# Reading an antibody interface with a thermonuclease family protein

The target is a thermonuclease family protein from Rhizobiaceae, possibly one domain of it: MAAEVLRIVDGDTLLVSARPWPQQTVEVFVRLRGIDAPEMKARCRQEREAATAARDRLVRLAGEGTSLLLTNVTGDKYFGRVVADVELPDGSNPAHDLIAAGLALPYDGGRKTSPRCGDAP

The starting antibody Fv, with heavy (H:) and light (L:) chains each numbered sequentially: VH: QVQLVQSGAEVKKPGSSVKVSCKASGGSVSQFIIHWVRQAPGQGLEWMGEIQSFFGIIDYNQRFKGRVTITADESTSTAYMELSSLRSEDTAVYYCARGVFSEKKRGVDIWGQGTLVTVSS VL: DIVMTQTPLSLSVTPGQPASISCRSSQSLLEFDDIDSLHWYLQKPGQSPQLLIYEASNRASGVPDRFSGSGSGTDFTLKISRVEAEDVGVYYCMQLFSEQKTFGQGTKLEIK

Modelled complex:
């Protein structure tokens, strides 16, 4: 399914205009399959800074106006979001780039157990 | 000006099935999410499931596991909900409703008129 | 499933007086984009539900400004500044946060 990036929300979520048919578009959030990015609204500065770094990397890879290919589209727990594999115009997968860059963790849909914030203020 | 028009009232025997239709006009069922909600006499609203035709995603309320089938026919712009193995407690008004999603508005905003299904011996 | 708890379940209001309905969720409804996925509906006698408030605080088209929604996370309130006779019916909150959508039990509003 072809799509165009409308904006990057965070390191693992994009807003896109998806084109399921040539004459039909639908606005939807896409979560990148297989990764967990740091939370933009985390309580500690360290995690918020990591979240900004992950988002900024995704903006460089797939910013507004970038053409995408969505595959293996499935429902998500959030209304108005789907989970998909994403392919950039150069054939690369941004989820793999973010993991390789240390900006996101592998994620299979289970509970998150990797703390990024300690007890420090 | 989207409108949802449902099929007429039905009387069914226990153990049978019912299939309620929901025809969209002023838009296509492929362009939005169709929810199914029921209301037993004197009771509250109960979500049964949804279909996102453009992604081929169907979600069911787990309480109806195996008894509800939700489909859509894009050529007639009609969604369907089939409830099998009917019991007297399935007597209710059944609604279809349009779910919308965009960056600026999310919700269930347009409801069909409802279809009374009576299950009695 | 996310449990949605409304209070009160019934209220009787003199016309022109305010009304307030609470909806509490068993977990936060705040989505990744800082939008609460909590919506309010009015079902008038003999009618289908109609959307009043979407995303906790936004009035749907055609809804009078005497209706307002507030709250975030787990605690939400619907207020009617001056109840009118046409406001009679059952009010429901609904969450669209999870795959398993749920409604509150409903609050019946009657005129004294």

Every structure and outcome here is computed, and none has been confirmed by experiment.

## CDR-L1 and the target's aromatic residues

Suppose the starting design, our first template, carries L:F32N. Does it become a poorer binder?

Prediction: Yes, a far poorer one. In the template, L:Phe32 of CDR-L1 rests against target Val9, Thr13, Phe29, Tyr78 and Arg81. With asparagine there, the complex cannot be modelled reliably, so we have no new contacts to inspect. A small polar amide probably cannot replace a ring covering so much surface. The template stays.

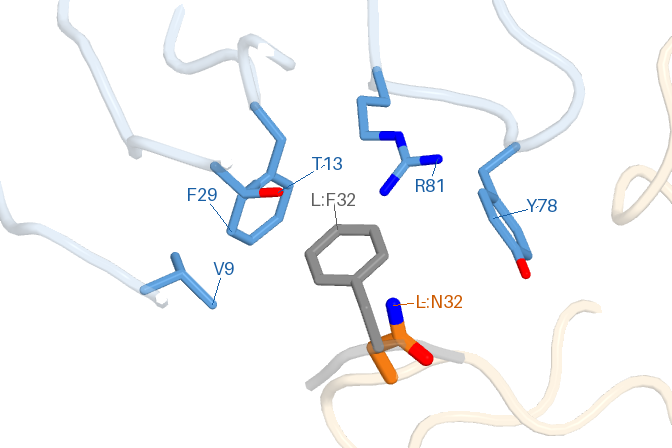
L:F32N is shown with target Val9, Thr13, Phe29, Tyr78 and Arg81, with the old side chain gray, the new one orange and the target's residues blue. These views use one predicted model apiece and draw its polar contacts as dashes; some don't hold up in repeat predictions, and the text doesn't count them.

What do the neighboring substitutions L:E31Y and L:D33L together do to binding?

Prediction: They leave it about unchanged. The original acidic side chains only graze the target, whereas L:Tyr31 lies against target Tyr78 and L:Leu33 against target Phe29. Elsewhere, L:Asp34 gains packing with target Lys41, but H:Ser30 and H:Glu103 lose backbone hydrogen bonds, and H:Arg106 leaves target Phe29. Gains and losses may cancel, and this candidate is set aside.

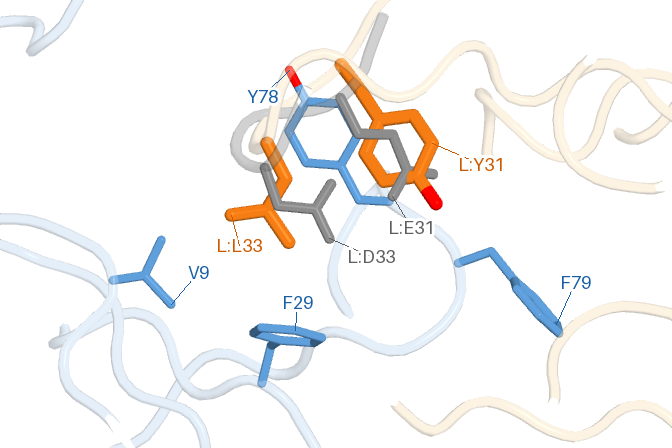
L:E31Y and L:D33L are shown with target Val9, Phe29, Tyr78 and Phe79.

## The heavy-chain loops and CDR-L3

Should we worry that H:F54I with H:G107A might wreck binding?

Prediction: No, the pair should enhance it. In CDR-H2, H:Ile54 meets target Pro20 and Val26 as the phenylalanine does. In CDR-H3, H:Ala107 hardly reaches target Phe79, much like the glycine. L:Glu31 gains packing with target Tyr78 and L:Asp34 with target Lys41, while H:Phe101 comes away from target Phe29 and Phe79, and L:Glu99 loses its backbone bond to target Lys77.

These mixed shifts do not explain the gain, and this candidate alone cannot apportion it. Both substitutions enter the template.

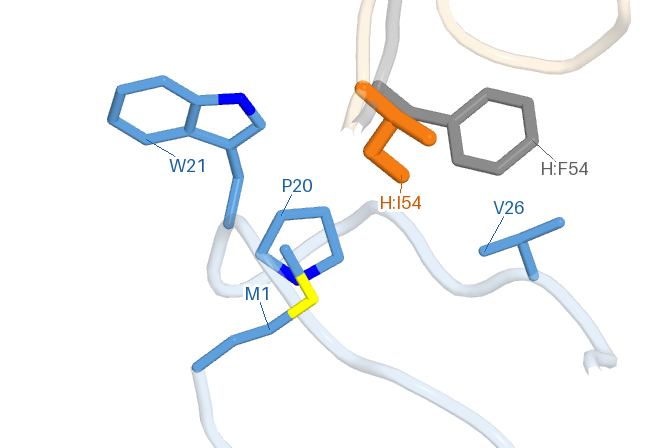
H:F54I is shown with target Met1, Pro20, Trp21 and Val26.

Suppose CDR-H3 now carries H:F101T. Is the result a poorer binder?

Prediction: No, a better one. The phenylalanine lies along target Val26, Glu27, Val28 and Gly80. Threonine keeps the Gly80 contact, reaches target Phe79 and forms a hydrogen bond with the backbone of target Glu27. A strand with an available backbone group may suit a small polar partner better than a bulky ring. H:Thr101 is carried forward.

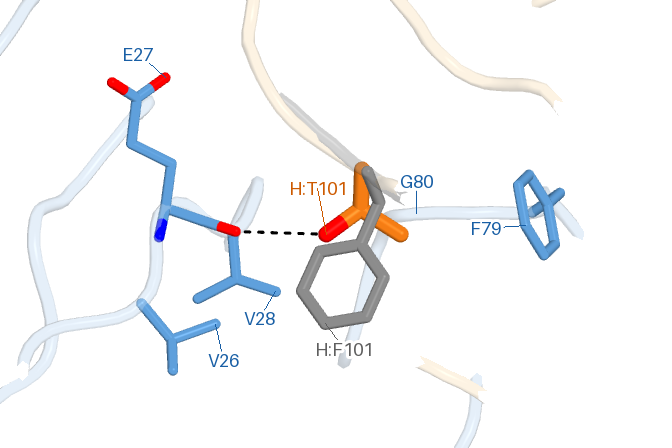
H:F101T is shown with target Val26, Glu27, Val28, Phe79 and Gly80.

How does L:K101R, in CDR-L3, affect binding?

Prediction: It makes little difference. Lysine only brushes target Phe79, while arginine settles against it with the same positive charge. The added contact apparently contributes little, and the template keeps its lysine.

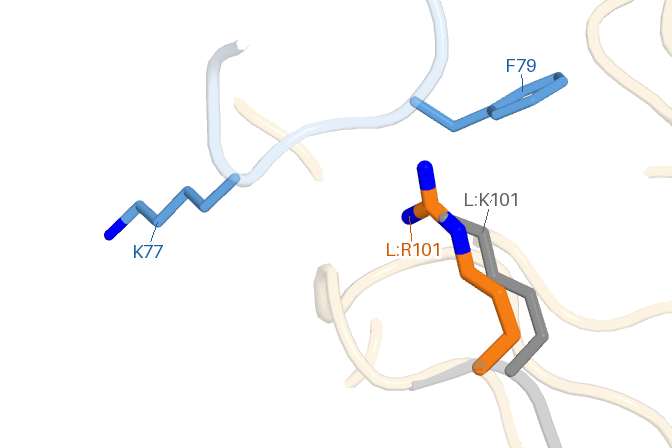
L:K101R is shown with target Lys77 and Phe79.

Is there reason to fear that H:F55Y might spoil binding?

Prediction: Yes, binding is expected to worsen. Either ring at this CDR-H2 position sits among target Met1, Val28, Val73 and Val82, so the contacts alone do not explain the loss. Those side chains are all nonpolar, however, and tyrosine's hydroxyl may give up water without finding a partner. H:Phe55 stays.

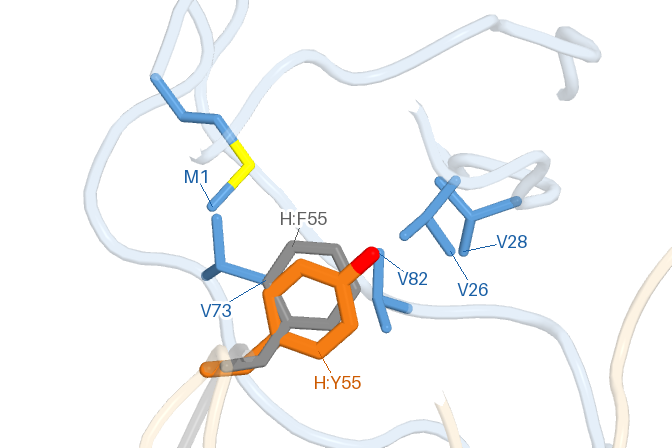
H:F55Y is shown with target Met1, Val26, Val28, Val73 and Val82.

Imagine H:S102Y in CDR-H3. Does the antibody bind less well?

Prediction: No, about as well as before. Serine scarcely meets target Glu27, whereas tyrosine leans on it. Next door, H:Glu103 gains contact with target Phe29 but also comes close to the negative charge of target Glu27. Repulsion may offset the extra packing, and the template is unchanged.

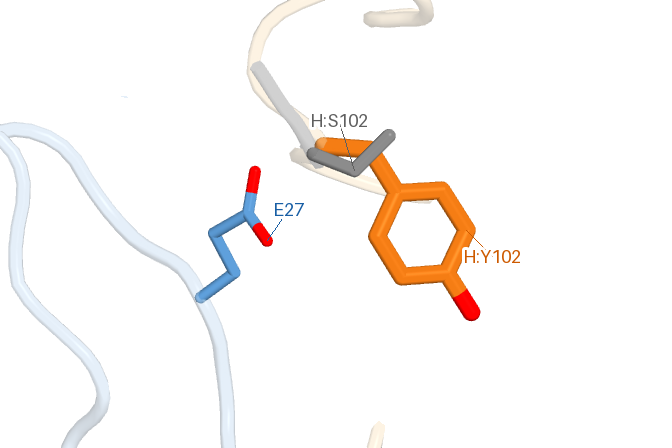
H:S102Y is shown with target Glu27.

## CDR-L1 beside target Val9 and Phe29

What does L:F32S do to binding?

Prediction: It impairs binding severely. Serine gives up the ring's packing against target Val9, Thr13, Phe29, Tyr78 and Arg81, and merely skims target Asp10 and Lys41. L:Glu99 regains its backbone bond and packing with target Lys77, which does not make up the difference. As with asparagine, the likely cause is the loss of a broad nonpolar surface. L:Phe32 stays.

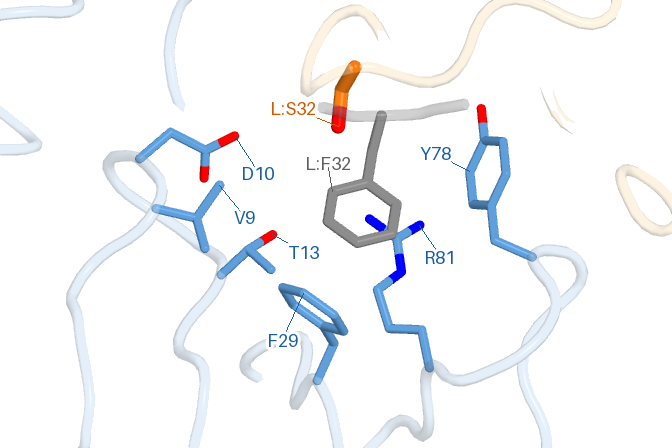
L:F32S is shown with target Val9, Asp10, Thr13, Phe29, Tyr78 and Arg81.

Should we be concerned that L:F32Y might harm binding?

Prediction: Yes, binding should worsen, though less than with serine. Tyrosine meets the same target residues as phenylalanine, and L:Glu99 gains packing with target Lys77, so no lost contact accounts for the result. Perhaps the ring fits while its hydroxyl is crowded or poorly solvated. The template again keeps phenylalanine.

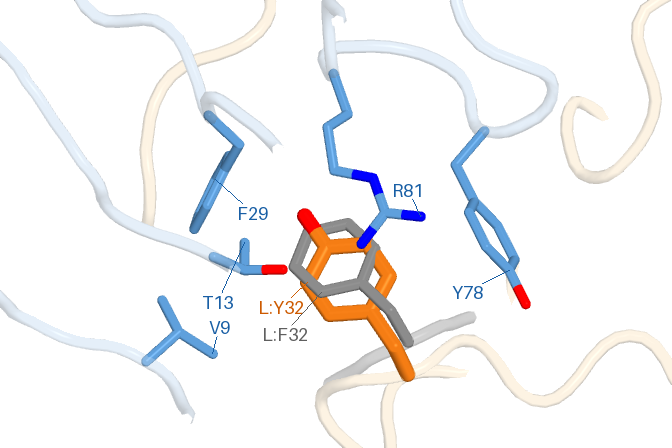
L:F32Y is shown with target Val9, Thr13, Phe29, Tyr78 and Arg81.

Suppose L:D33L comes on its own. Does this candidate bind more poorly?

Prediction: No, it binds better. Aspartate makes only glancing contact with target Phe29, while leucine nestles against both Phe29 and Val9, nonpolar residues that plausibly prefer a hydrocarbon to a carboxylate. H:Glu103 also gains target Phe29, although L:Phe32 loses target Val9 and H:Thr101 loses target Phe79.

The earlier pairing with L:E31Y shows no such benefit, which could reflect either that tyrosine or the different template. L:Leu33 is carried forward.

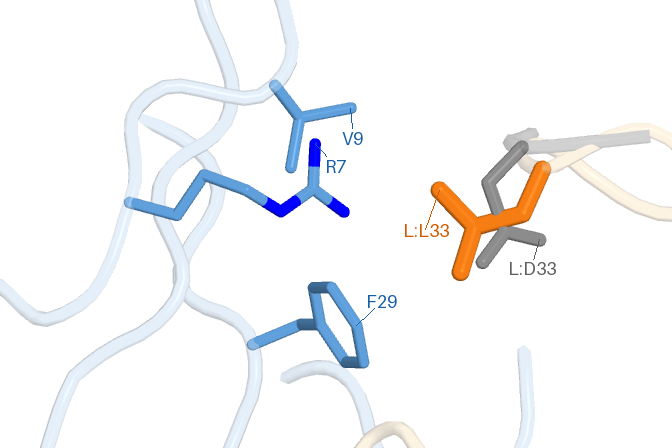
L:D33L is shown with target Arg7, Val9 and Phe29.

## CDR-H2, CDR-H3 and their light-chain neighbors

What effect does H:Q52F, in CDR-H2, have on binding?

Prediction: It enhances binding. Glutamine just reaches target Val82, whereas phenylalanine spreads across target Val26, Val28 and Val82. These strand valines form a hydrophobic patch that a ring probably covers better than a polar amide can. H:Phe52 joins the template.

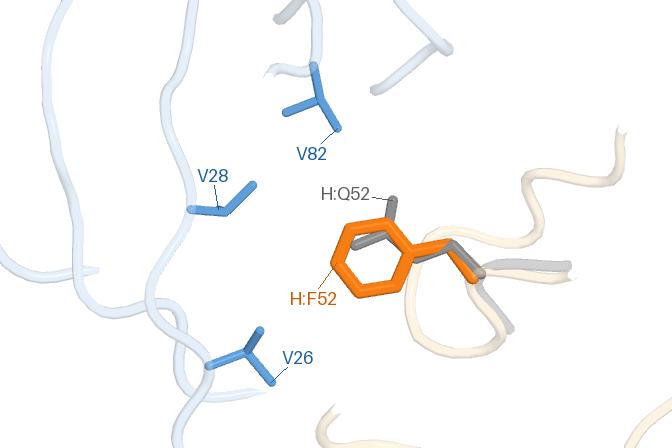
H:Q52F is shown with target Val26, Val28 and Val82.

Need we worry that H:A107G, which restores the starting glycine, might undermine binding?

Prediction: No, it seems to leave binding alone. Neither residue does more than brush target Phe79. H:Phe52 loses target Val82 and H:Arg106 loses target Phe29, at little apparent cost. This suggests that H:F54I supplies the earlier paired gain, although the surroundings have since changed. The template retains H:Ala107.

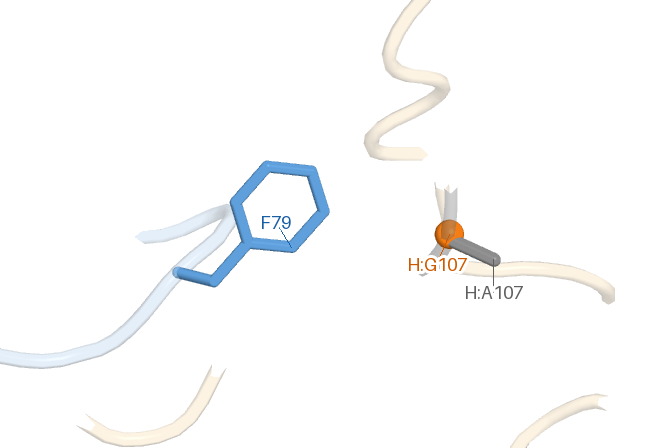
H:A107G is shown with target Phe79.

Suppose H:E103D and L:F32I are both present. Do we get a poorer binder?

Prediction: Yes, a much poorer one. The shorter H:Asp103 keeps the salt bridge to target Arg7, the packing with Leu15 and the backbone hydrogen bond to Glu27, but no longer reaches Phe29. L:Ile32 holds target Phe29, Tyr78 and Arg81 but loses Thr13. A new hydrogen bond from H:Ser28 to target Gln24 does not compensate.

The other replacements of L:Phe32 make the missing ring a likely cause, but neither substitution is tested alone. Both are left behind.

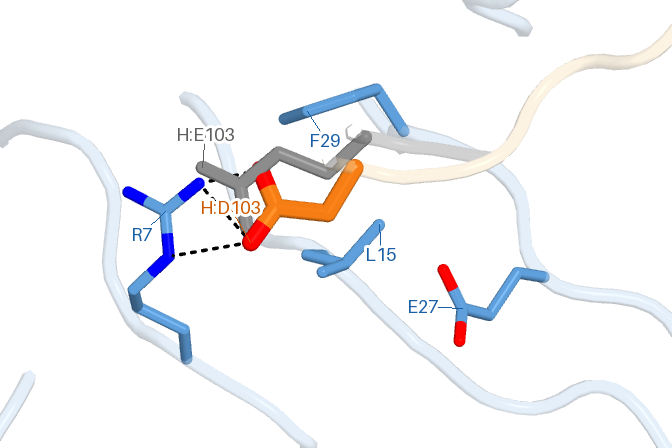
H:E103D is shown with target Arg7, Leu15, Glu27 and Phe29.

What happens to binding with H:R106Y and L:E31R together?

Prediction: It is greatly impaired. H:Tyr106 keeps the arginine's contacts with target Phe29 and Phe79, and adds packing and a backbone hydrogen bond at target Gly80. L:Arg31 keeps the glutamate's contact with target Tyr78 and bonds to the backbone of target Phe79.

Farther away, however, H:Phe52 loses target Val28 and Val82, and L:Phe32 loses target Thr13. The local bonds may come at the expense of the wider fit, though we cannot assign that to either substitution. The template stays.

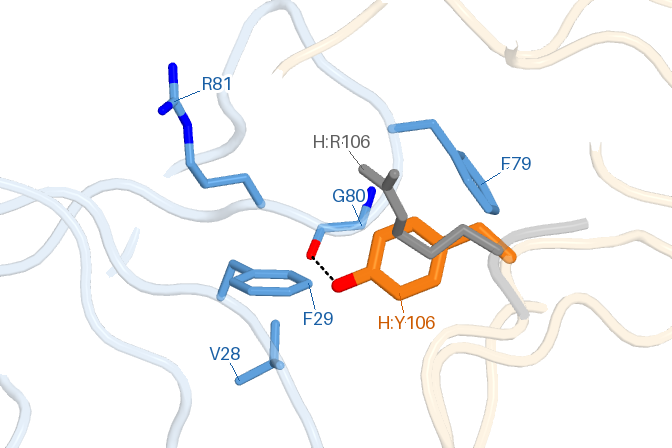
H:R106Y is shown with target Val28, Phe29, Phe79, Gly80 and Arg81.

## The whole interface

The best design in the series carries H:Q52F, H:F54I, H:F101T, H:G107A and L:D33L. It is predicted to bind far better than the start, with a confidently modelled interface.

Its sequence is: VH: QVQLVQSGAEVKKPGSSVKVSCKASGGSVSQFIIHWVRQAPGQGLEWMGEIFSIFGIIDYNQRFKGRVTITADESTSTAYMELSSLRSEDTAVYYCARGVTSEKKRAVDIWGQGTLVTVSS VL: DIVMTQTPLSLSVTPGQPASISCRSSQSLLEFLDIDSLHWYLQKPGQSPQLLIYEASNRASGVPDRFSGSGSGTDFTLKISRVEAEDVGVYYCMQLFSEQKTFGQGTKLEIK

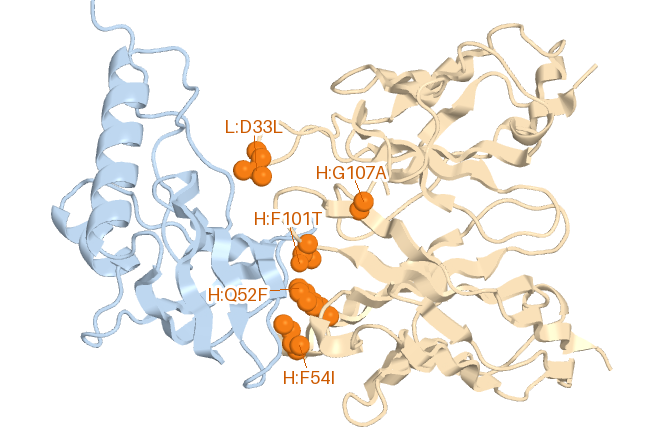
The whole final complex is shown with the target pale blue, the binder pale orange and the side chains that differ from the start as orange spheres.

What, then, does this target want? In CDR-H2, the predictions favor nonpolar side chains: H:Phe52 and H:Phe55 over the target's valine-rich patch, and H:Ile54 beside target Pro20. In CDR-L1, they favor L:Phe32 against target Thr13, Phe29, Tyr78 and Arg81, with the hydrophobic L:Leu33 alongside.

In CDR-H3, they favor the small, polar H:Thr101, bonded to the backbone of target Glu27. The best model also retains H:Arg106 against target Phe29 and Phe79, and salt bridges from H:Glu103 to target Arg7 and from L:Asp34 to target Lys41, although no candidate isolates their value.

The predictions argue against small polar replacements for L:Phe32 and against a hydroxyl on either that ring or H:Phe55. They also disfavor H:E103D paired with L:F32I, and H:R106Y paired with L:E31R. Extra contact alone, as with L:K101R or H:S102Y, brings no predicted gain, so each new contact is best weighed against what shifts elsewhere in the interface.